A binder to Competence protein J (ComJ) has to satisfy a chemically mixed site, built largely from loops, where acidic side chains and exposed backbone lie among aromatic and aliphatic groups. The problem is to cover the nonpolar surface without stranding the polar groups beside it.

The target sequence is MNNKNIQTVDLLITHSQILLRSRDYDEKLSQWGKGNVSQGAVIHKDYVIFDPLPEDAFGANVNIKIENTFNLDENAQRCIVVPFFITDKNKLQVASATEKFDININVTNKTYSLYYEICEGDEIYYNFTLVPEKDTVTAKFLLDDPWGGKKDNPLKEGVF

The starting antibody Fv is VH: EVQLVESGGGLVQPGGSLRLSCAASGFDFIAFFIHWVRQSPGKGLEWVARIRPFNGNSRYADSVKGRFTISADTSKNTAYLQMNSLRAEDTAIYYCSRASYFQPYVADYWGQGTLVTVSS VL: DIQMTQSPILLSASVGDRVTITCRASQDIQDFLAWYQQRTNGSPRLLIYSASKLQSGVPSRFSGSRSGTDFTLTISSLQPEDIADYYCQQDFIYPLTFGAGTKVEIK

The predicted pose of the binder on its target:
């Protein structure tokens, strides 16, 4: 039994994709339309793909955490919140196109608000923060960013 | 109909410069990766550079790094390869190609190519 | 860099023959392998992606398979229009690398 609320992996980010999912890989869920490219994300209920943006192929630390409240990382450059459903906690995975890590953190809820952060400290790193969802969150940017994100602007779910 | 049309090739002396163009039509230019790949009798097919037109992010083969610059003008749906300090071993047919975000390293369409000859 | 070793360099076969071209990667690349066809004076054309998936518009006589780091392109019944050079490419990591090619001709 894992009582940890955080797991950090060193993910080789490839193919301009970083993914959090609670199910197996699905090619149909991994498609990008023009709108998805512009917003930097493909959002499905239990399967979310983000554009890592600063670079498209590199190793980076990725922190996957559960918290009761969200606290913005002081180094965050982009932050997006999306609704996220845990379909199968034993298939909670962070992945790139070429590798995946099983995430074994203390998941006790089915529904979460997922906060995705691109952070720049001494090196680029990523946070995926799961916060238990009281009310359904609407996908949106939480920061103005240099890649076209604007605070409170919505993101569209699905492929478009 | 998807089209990629390369232009700008020609004969140039060692140390010289050329700028290749890749004019795109029939698809959403910013939603694809654009690659340059060259082909020569001695080295076959060799990947040269890649750009993401959406944000200008680019990557280069070691053999051209510092000498070549890939760029894109999204208002013209055109990618460019600025080639400086050319060498005899840069002689090749240069293709532009596109790749989707689903398969960003696989060229699902190639232009006709443009010949670059570097010779004294 | 990942080296792609392609064989044979030259393949002569008759119309109707089953033709097999192989490509070996110098390390594990999973299914991240593509096959291209290039006819004389033409540009490369994508045939197979993800080792075994047929690109739209490509005849079903073309197929791809993987065993470990060994990849195979098969033409089940060679046609005259299949006279071309064939290249494999790994799409696993940068730099993207190609095999040296296989020339297929009719004897």
């Amino acid at each position: 039994m894992n009582n940890k609320n955080i797991q950090t992996v060193d993910l080789l980010i490839t193919h301009s994709q970083i993914l959090l999912r609670s199910r197996d890989y699905d090619e149909k869920l991994s498609q990008w339309g023009k709108g998805n490219v512009s917003q930097g994300a493909v959002i499905h209920k239990d399967y979310v793909i983000f554009d890592p943006l600063p670079e498209d192929a590199f190793g980076a630390n990725v922190n996957i955490k559960i918290e009761n409240t969200f606290n913005l990382d002081e180094n965050a450059q982009r932050c997006i919140v999306v609704p996220f459903f845990i379909t199968d906690k034993n298939k909670l995975q962070v992945a790139s196109a070429t590798e995946k890590f099983d995430i074994n953190i203390n998941v006790t809820n089915k529904t979460y608000s997922l906060y995705y952060e691109i952070c720049e400290g001494d090196e680029i790193y990523y946070n995926f923060t799961l916060v238990p969802e009281k009310d359904t969150v609407t996908a949106k940017f939480l920061l103005d960013d240099p890649w076209g994100g604007k605070k409170d602007n919505p993101l569209k779910e699905g492929v478009f | 109909e998807v089209q990629l049309v390369e232009s700008g090739g020609g004969l140039v002396q060692p140390g010289g410069s050329l700028r290749l163009s890749c004019a795109a039509s029939g698809f959403d230019f910013i939603a694809f990766f654009i690659h340059w790949v060259r082909q020569s009798p001695g080295k076959g097919l060799e990947w040269v550079a890649r750009i993401r037109p959406f944000n200008g992010n680019s990557r280069y083969a070691d053999s051209v790094k510092g000498r070549f610059t890939i760029s894109a003008d999204t208002s013209k749906n055109t990618a460019y390869l600025q080639m400086n300090s050319l060498r005899a071993e840069d002689t090749a047919i240069y293709y532009c190609s596109r790749a989707s975000y689903f398969q960003p390293y696989v060229a699902d369409y190639w232009g006709q190519g443009t010949l670059v000859t570097v010779s004294s | 860099d990942i080296q792609m070793t392609q064989s044979p360099i030259l393949l002569s076969a008759s119309v109707g023959d089953r033709v097999t071209i192989t490509c070996r990667a110098s390390q594990d690349i999973q299914d991240f392998l593509a096959w291209y066809q290039q006819r004389t004076n033409g540009s490369p054309r994508l045939l197979i992606y993800s080792a075994s998936k047929l690109q739209s518009g490509v005849p079903s006589r073309f197929s791809g398979s993987r065993s470990g780091t060994d990849f195979t392109l098969t033409i089940s019944s060679l046609q005259p229009e299949d006279i071309a050079d064939y290249y494999c490419q790994q799409d696993f990591i940068y730099p993207l690398t190609f095999g040296a090619g296989t020339k297929v001709e009719i004897k």

All structures and outcomes here are computed, and none has been tested experimentally. Numbering runs sequentially along each chain. Antibody residues are marked VH or VL, and unmarked residues belong to ComJ. The reference is the best design so far, initially the starting Fv.

## Trial 1: VH 57 and 105

Predicted binding is examined with N to Q at position 57 and Y to N at position 105, both in VH, and the result is a gain over the reference. VH N57 hydrogen-bonds to the P54 backbone, and the longer glutamine reaches that of L53 too. VH N105 gives up the tyrosine's packing against H15 but still hydrogen-bonds to that residue. Better-placed polar groups may explain the gain. Both substitutions carry forward.

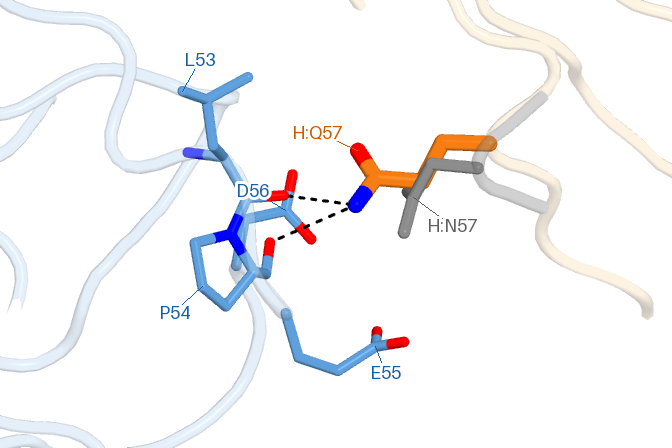
VH N to Q at position 57 near L53, P54, E55 and D56, with the old side chain gray, the new one orange and target residues blue. The close-ups each come from a single predicted structure, whose polar contacts are dashed; the description keeps to bonds found in a majority of the models.

## Trial 2: VH 28 and VL 53

Predicted affinity after D to Y at VH position 28 and K to H at VL position 53 stands far below that of the reference. VH D28 lies against K34, and VL K53 pairs with E27. Removing these complementary charges could be costly, but the variant cannot be placed reliably, so the cause is uncertain.

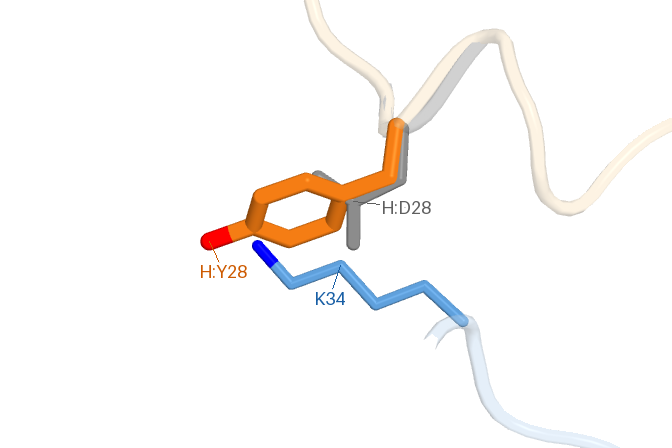
VH D to Y at position 28 near K34, with the variant overlaid on the earlier design's pose.

## Trial 3: VL 32 and 92

Against ComJ, F to Y at position 32 and F to Q at position 92, both in VL, make for a much worse predicted binder. Both phenylalanines touch T98, and both also engage H15. Their replacements hydrogen-bond to the T98 backbone but leave H15, as does VL D91. The new bonds seem poor compensation for that hold.

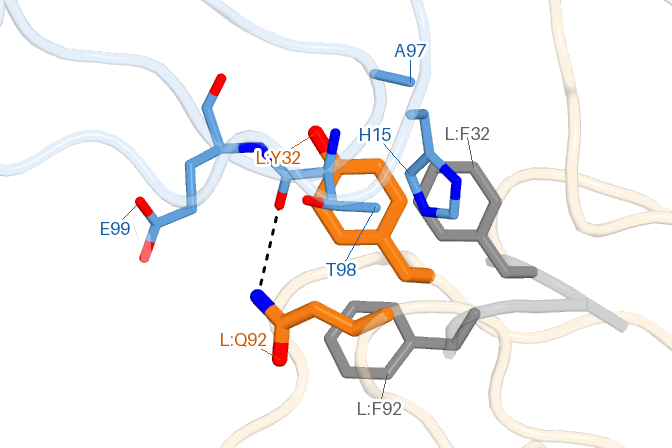
VL F to Y at position 32 and F to Q at position 92 near H15, A97, T98 and E99.

## Trial 4: VH 52 and VL 92

With R to N at VH position 52 and F to S at VL position 92, modelled binding shows a large loss. Asparagine cannot reproduce the arginine's salt bridge to D51, and serine offers little to cover T98. Either could matter, but no dependable pose emerges to show what happens.

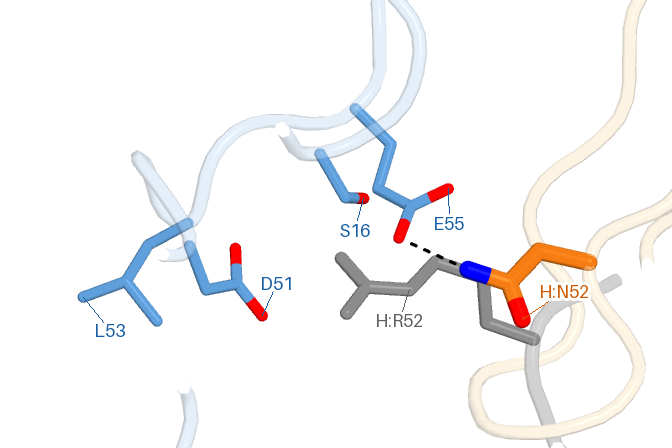
VH R to N at position 52 near S16, D51, L53 and E55.

## Trial 5: VH 50 and 52

Expected affinity after R to P at position 50 and R to K at position 52, both in VH, is about level with the reference. Lysine preserves the salt bridge to D51, while proline forfeits the one to D56, which appears expendable here. The reference stays.

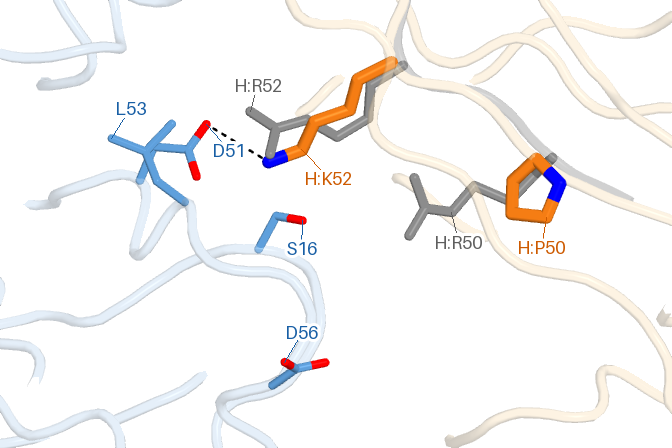
VH R to P at position 50 and R to K at position 52 near S16, D51, L53 and D56.

## Trial 6: VH 52 and 58

In VH, R to K at position 52 and S to T at position 58 make for a better predicted binder. The lysine keeps the D51 salt bridge and adds a hydrogen bond to S16. Nearby, VH F33 meets S16, and VH F54 and VH N55 engage L53. Neither residue at VH 58 holds a target contact, so any effect there is presumably indirect. The pair enters the reference.

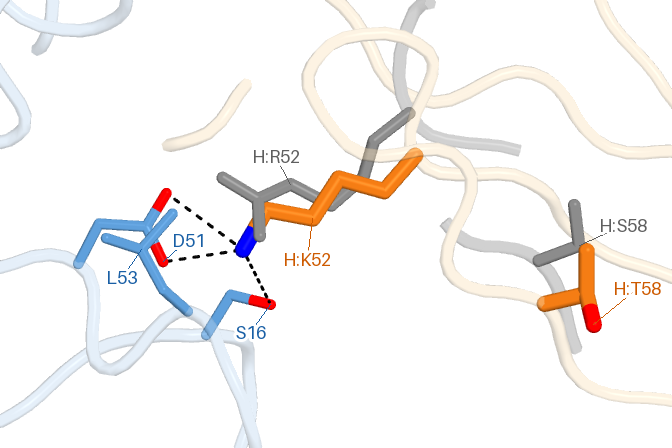
VH R to K at position 52 near S16, D51 and L53.

## Trial 7: VH 102 and VL 32

Computed binding with F to L at VH position 102 and F to Y at VL position 32 drops sharply. VH F102 spans E27, S30 and Q31, whereas leucine misses Q31. The tyrosine retains the old packing and adds a bond to the A97 backbone, but several CDR-H2 contacts with L53 and P54 disappear. The broad ring in CDR-H3 may help seat the whole Fv.

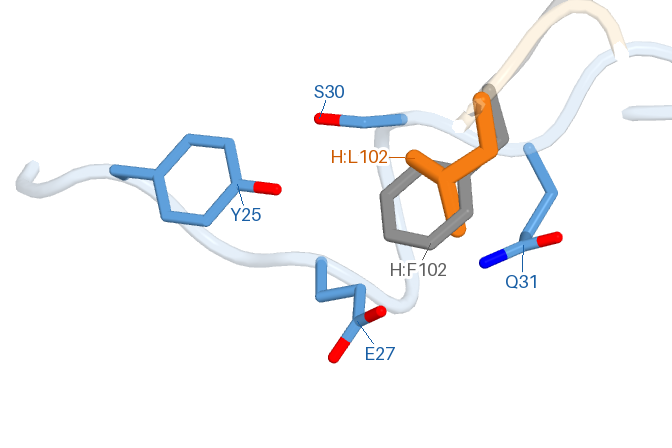
VH F to L at position 102 near Y25, E27, S30 and Q31.

## Trial 8: VH 54 and VL 32

Predicted affinity after F to Y at VH position 54 and F to L at VL position 32 falls below the reference. The tyrosine stays against V37 and S38 and bonds to the S38 backbone, but leaves L53. The leucine keeps H15 and T98 but loses A97. Reduced nonpolar contact at either place could explain the loss.

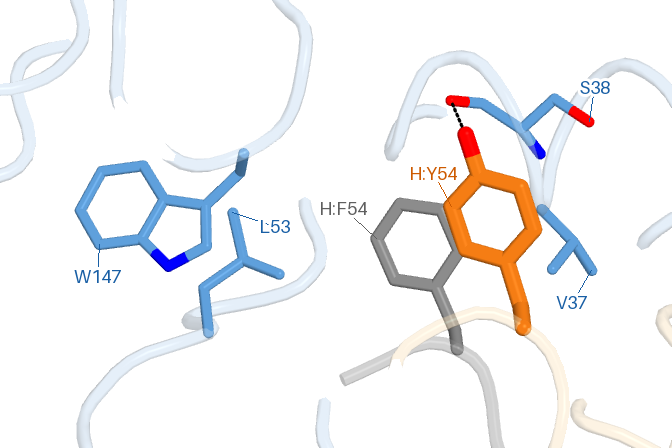
VH F to Y at position 54 near V37, S38, L53 and W147.

## Trial 9: VH 101 and VL 92

Y to F at VH position 101 and F to M at VL position 92 make for an essentially unchanged predicted binder. Phenylalanine covers W32 and V37 as tyrosine does, so the hydroxyl looks dispensable. Methionine loses T98 but preserves the bond from its own backbone to H15. Neither is kept.

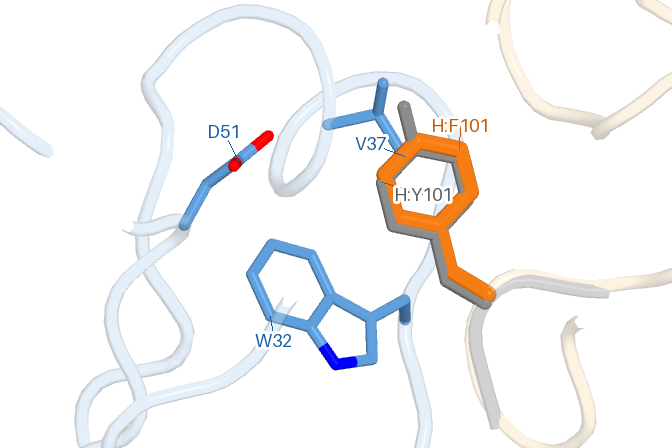
VH Y to F at position 101 near W32, V37 and D51.

## Trial 10: VH 33 and 55

For F to L at position 33 and N to H at position 55, both in VH, modelled binding is roughly at parity with the reference. Leucine loses contact with S16. Histidine trades a bond to the L53 backbone for one to the W147 backbone, and rests against both residues. These changes may offset each other, and the reference stays.

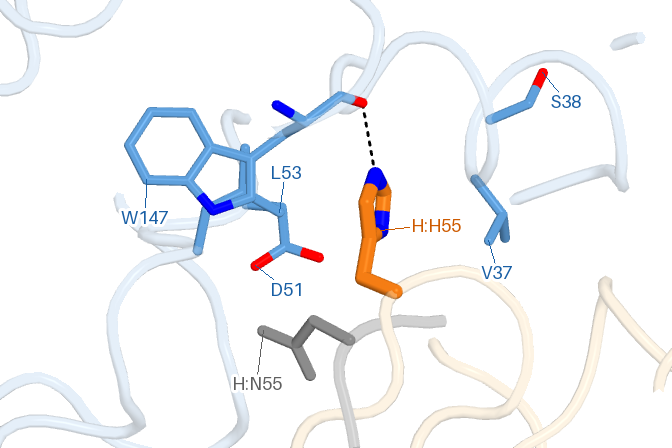
VH N to H at position 55 near V37, S38, D51, L53 and W147.

## Trial 11: VH 101 and VL 49

Expected affinity after Y to Q at VH position 101 and Y to N at VL position 49 lies far below the reference. Glutamine still touches W32 and V37 and adds a bond to the S16 backbone, but an amide probably suits that nonpolar patch less than a ring does. The shorter asparagine also loses the framework tyrosine's hydrogen bond to E27.

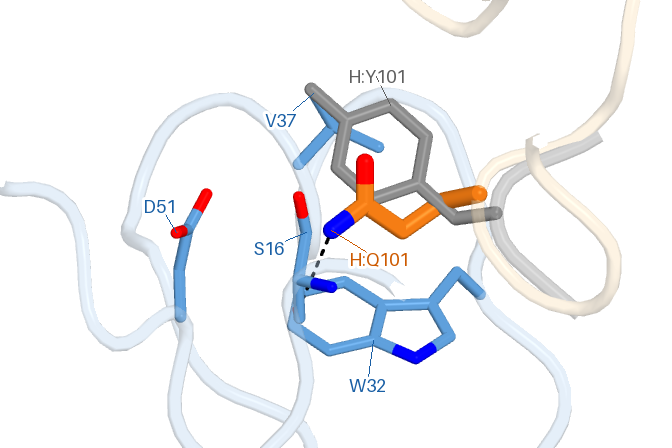
VH Y to Q at position 101 near S16, W32, V37 and D51.

## Trial 12: VH 29 and 103

In VH, F to M at position 29 and Q to K at position 103 make for a better predicted binder. Neither position steadily touches ComJ before or after, so the contacts do not explain the gain. It comes even as VH F54 leaves S38 and VL K53 loses its salt bridge to E27. Both substitutions carry forward.

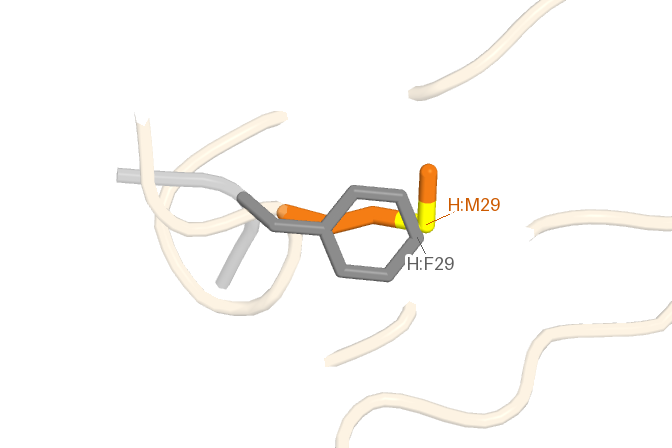
VH F to M at position 29, with no target residue close enough to draw.

## Trial 13: VH 52 and 54

Computed binding with K to N at position 52 and F to Y at position 54, both in VH, shows a large loss. Asparagine exchanges the lysine's bonds to D51 and S16 for contact with E55, while tyrosine again leaves L53 for V37 and S38. Each has now appeared in two losses, though never alone, suggesting a preference for a cation at VH 52 and an unsubstituted ring at VH 54.

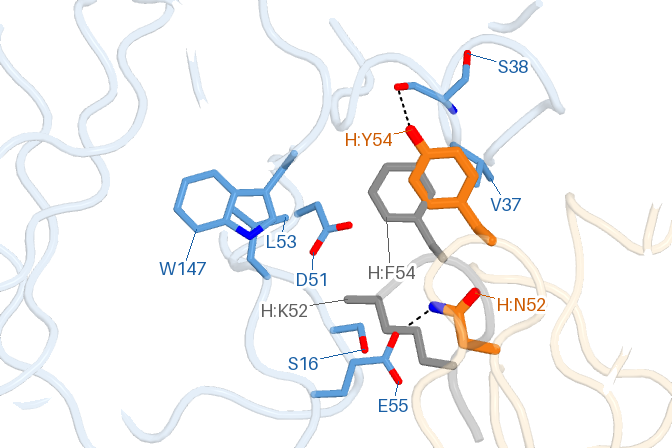
VH K to N at position 52 and F to Y at position 54 near S16, D51, L53 and S38.

## Trial 14: VH 33 and 102

Predicted affinity after F to L at position 33 and F to D at position 102, both in VH, stands below the reference. Leucine again loses S16, which was tolerated earlier. Aspartate gains a bond from its backbone to Q17 but abandons Q31 and brings negative charge beside E27, making it the likelier cause. The salt bridge from VH K52 to D51 also breaks.

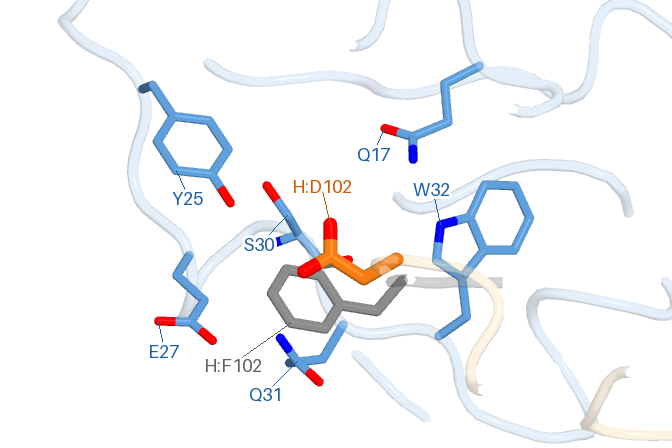
VH F to D at position 102 near Q17, E27, S30 and Q31.

## Trial 15: VH 59 and VL 32

R to L at VH position 59 and F to Y at VL position 32 leave predicted binding about unchanged. The arginine only grazes E55, and the leucine D56. The tyrosine retains H15, A97 and T98 and bonds to the A97 backbone. Its tolerance here suggests that the losses in trials 3 and 7 owe more to its partner substitutions. Neither change is kept.

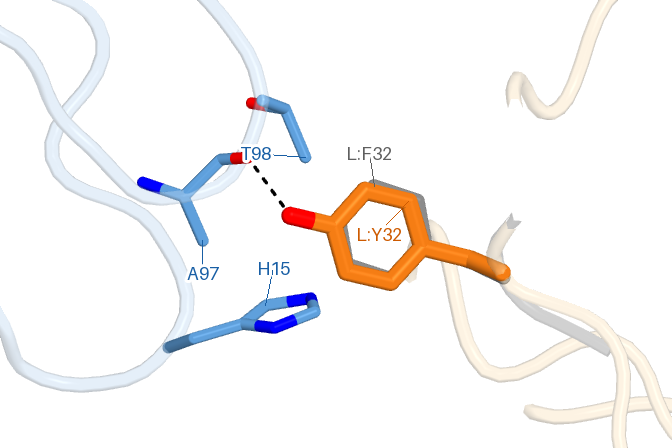
VL F to Y at position 32 near H15, A97 and T98.

## What ComJ asks of a binder

The best design combines the substitutions of trials 1, 6 and 12, and is predicted to bind far better than the starting Fv, with a confidently modelled interface.

Its sequence is VH: EVQLVESGGGLVQPGGSLRLSCAASGFDMIAFFIHWVRQSPGKGLEWVARIKPFNGQTRYADSVKGRFTISADTSKNTAYLQMNSLRAEDTAIYYCSRASYFKPNVADYWGQGTLVTVSS VL: DIQMTQSPILLSASVGDRVTITCRASQDIQDFLAWYQQRTNGSPRLLIYSASKLQSGVPSRFSGSRSGTDFTLTISSLQPEDIADYYCQQDFIYPLTFGAGTKVEIK

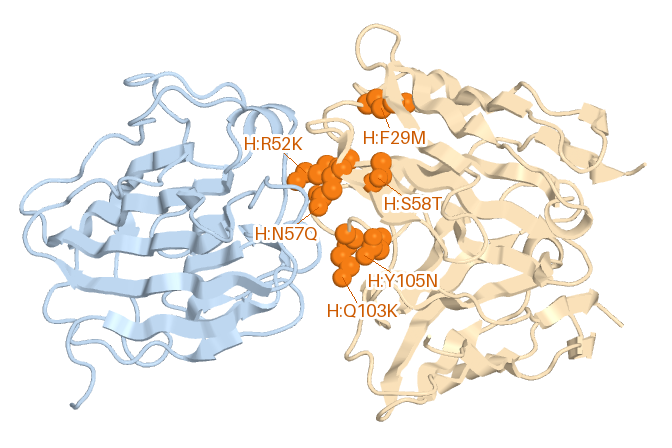
The final complex, with ComJ pale blue, the Fv pale orange and side chains that differ from the start as orange spheres.

Because substitutions came in pairs, individual preferences remain inferences. The predictions favor a cation at VH 52 facing D51, with lysine also reaching S16, and VH F54, N55 and Q57 along the stretch from L53 to E55. They favor an aromatic ring at VH 101 against W32 and V37, and phenylalanine at VH 102 across E27, S30 and Q31. Around H15, A97 and T98, they favor an aromatic at VL 32 and a large nonpolar residue at VL 92. VH D28 at K34 and VL Y49 at E27 also seem worth keeping.

They argue against an acid beside E27, a neutral amide facing D51, and smaller or polar replacements for the rings at VH 101, VH 102 and VL 92. Here, an extra hydrogen bond to the target backbone seldom appears to repay lost packing or a broken salt bridge to D51.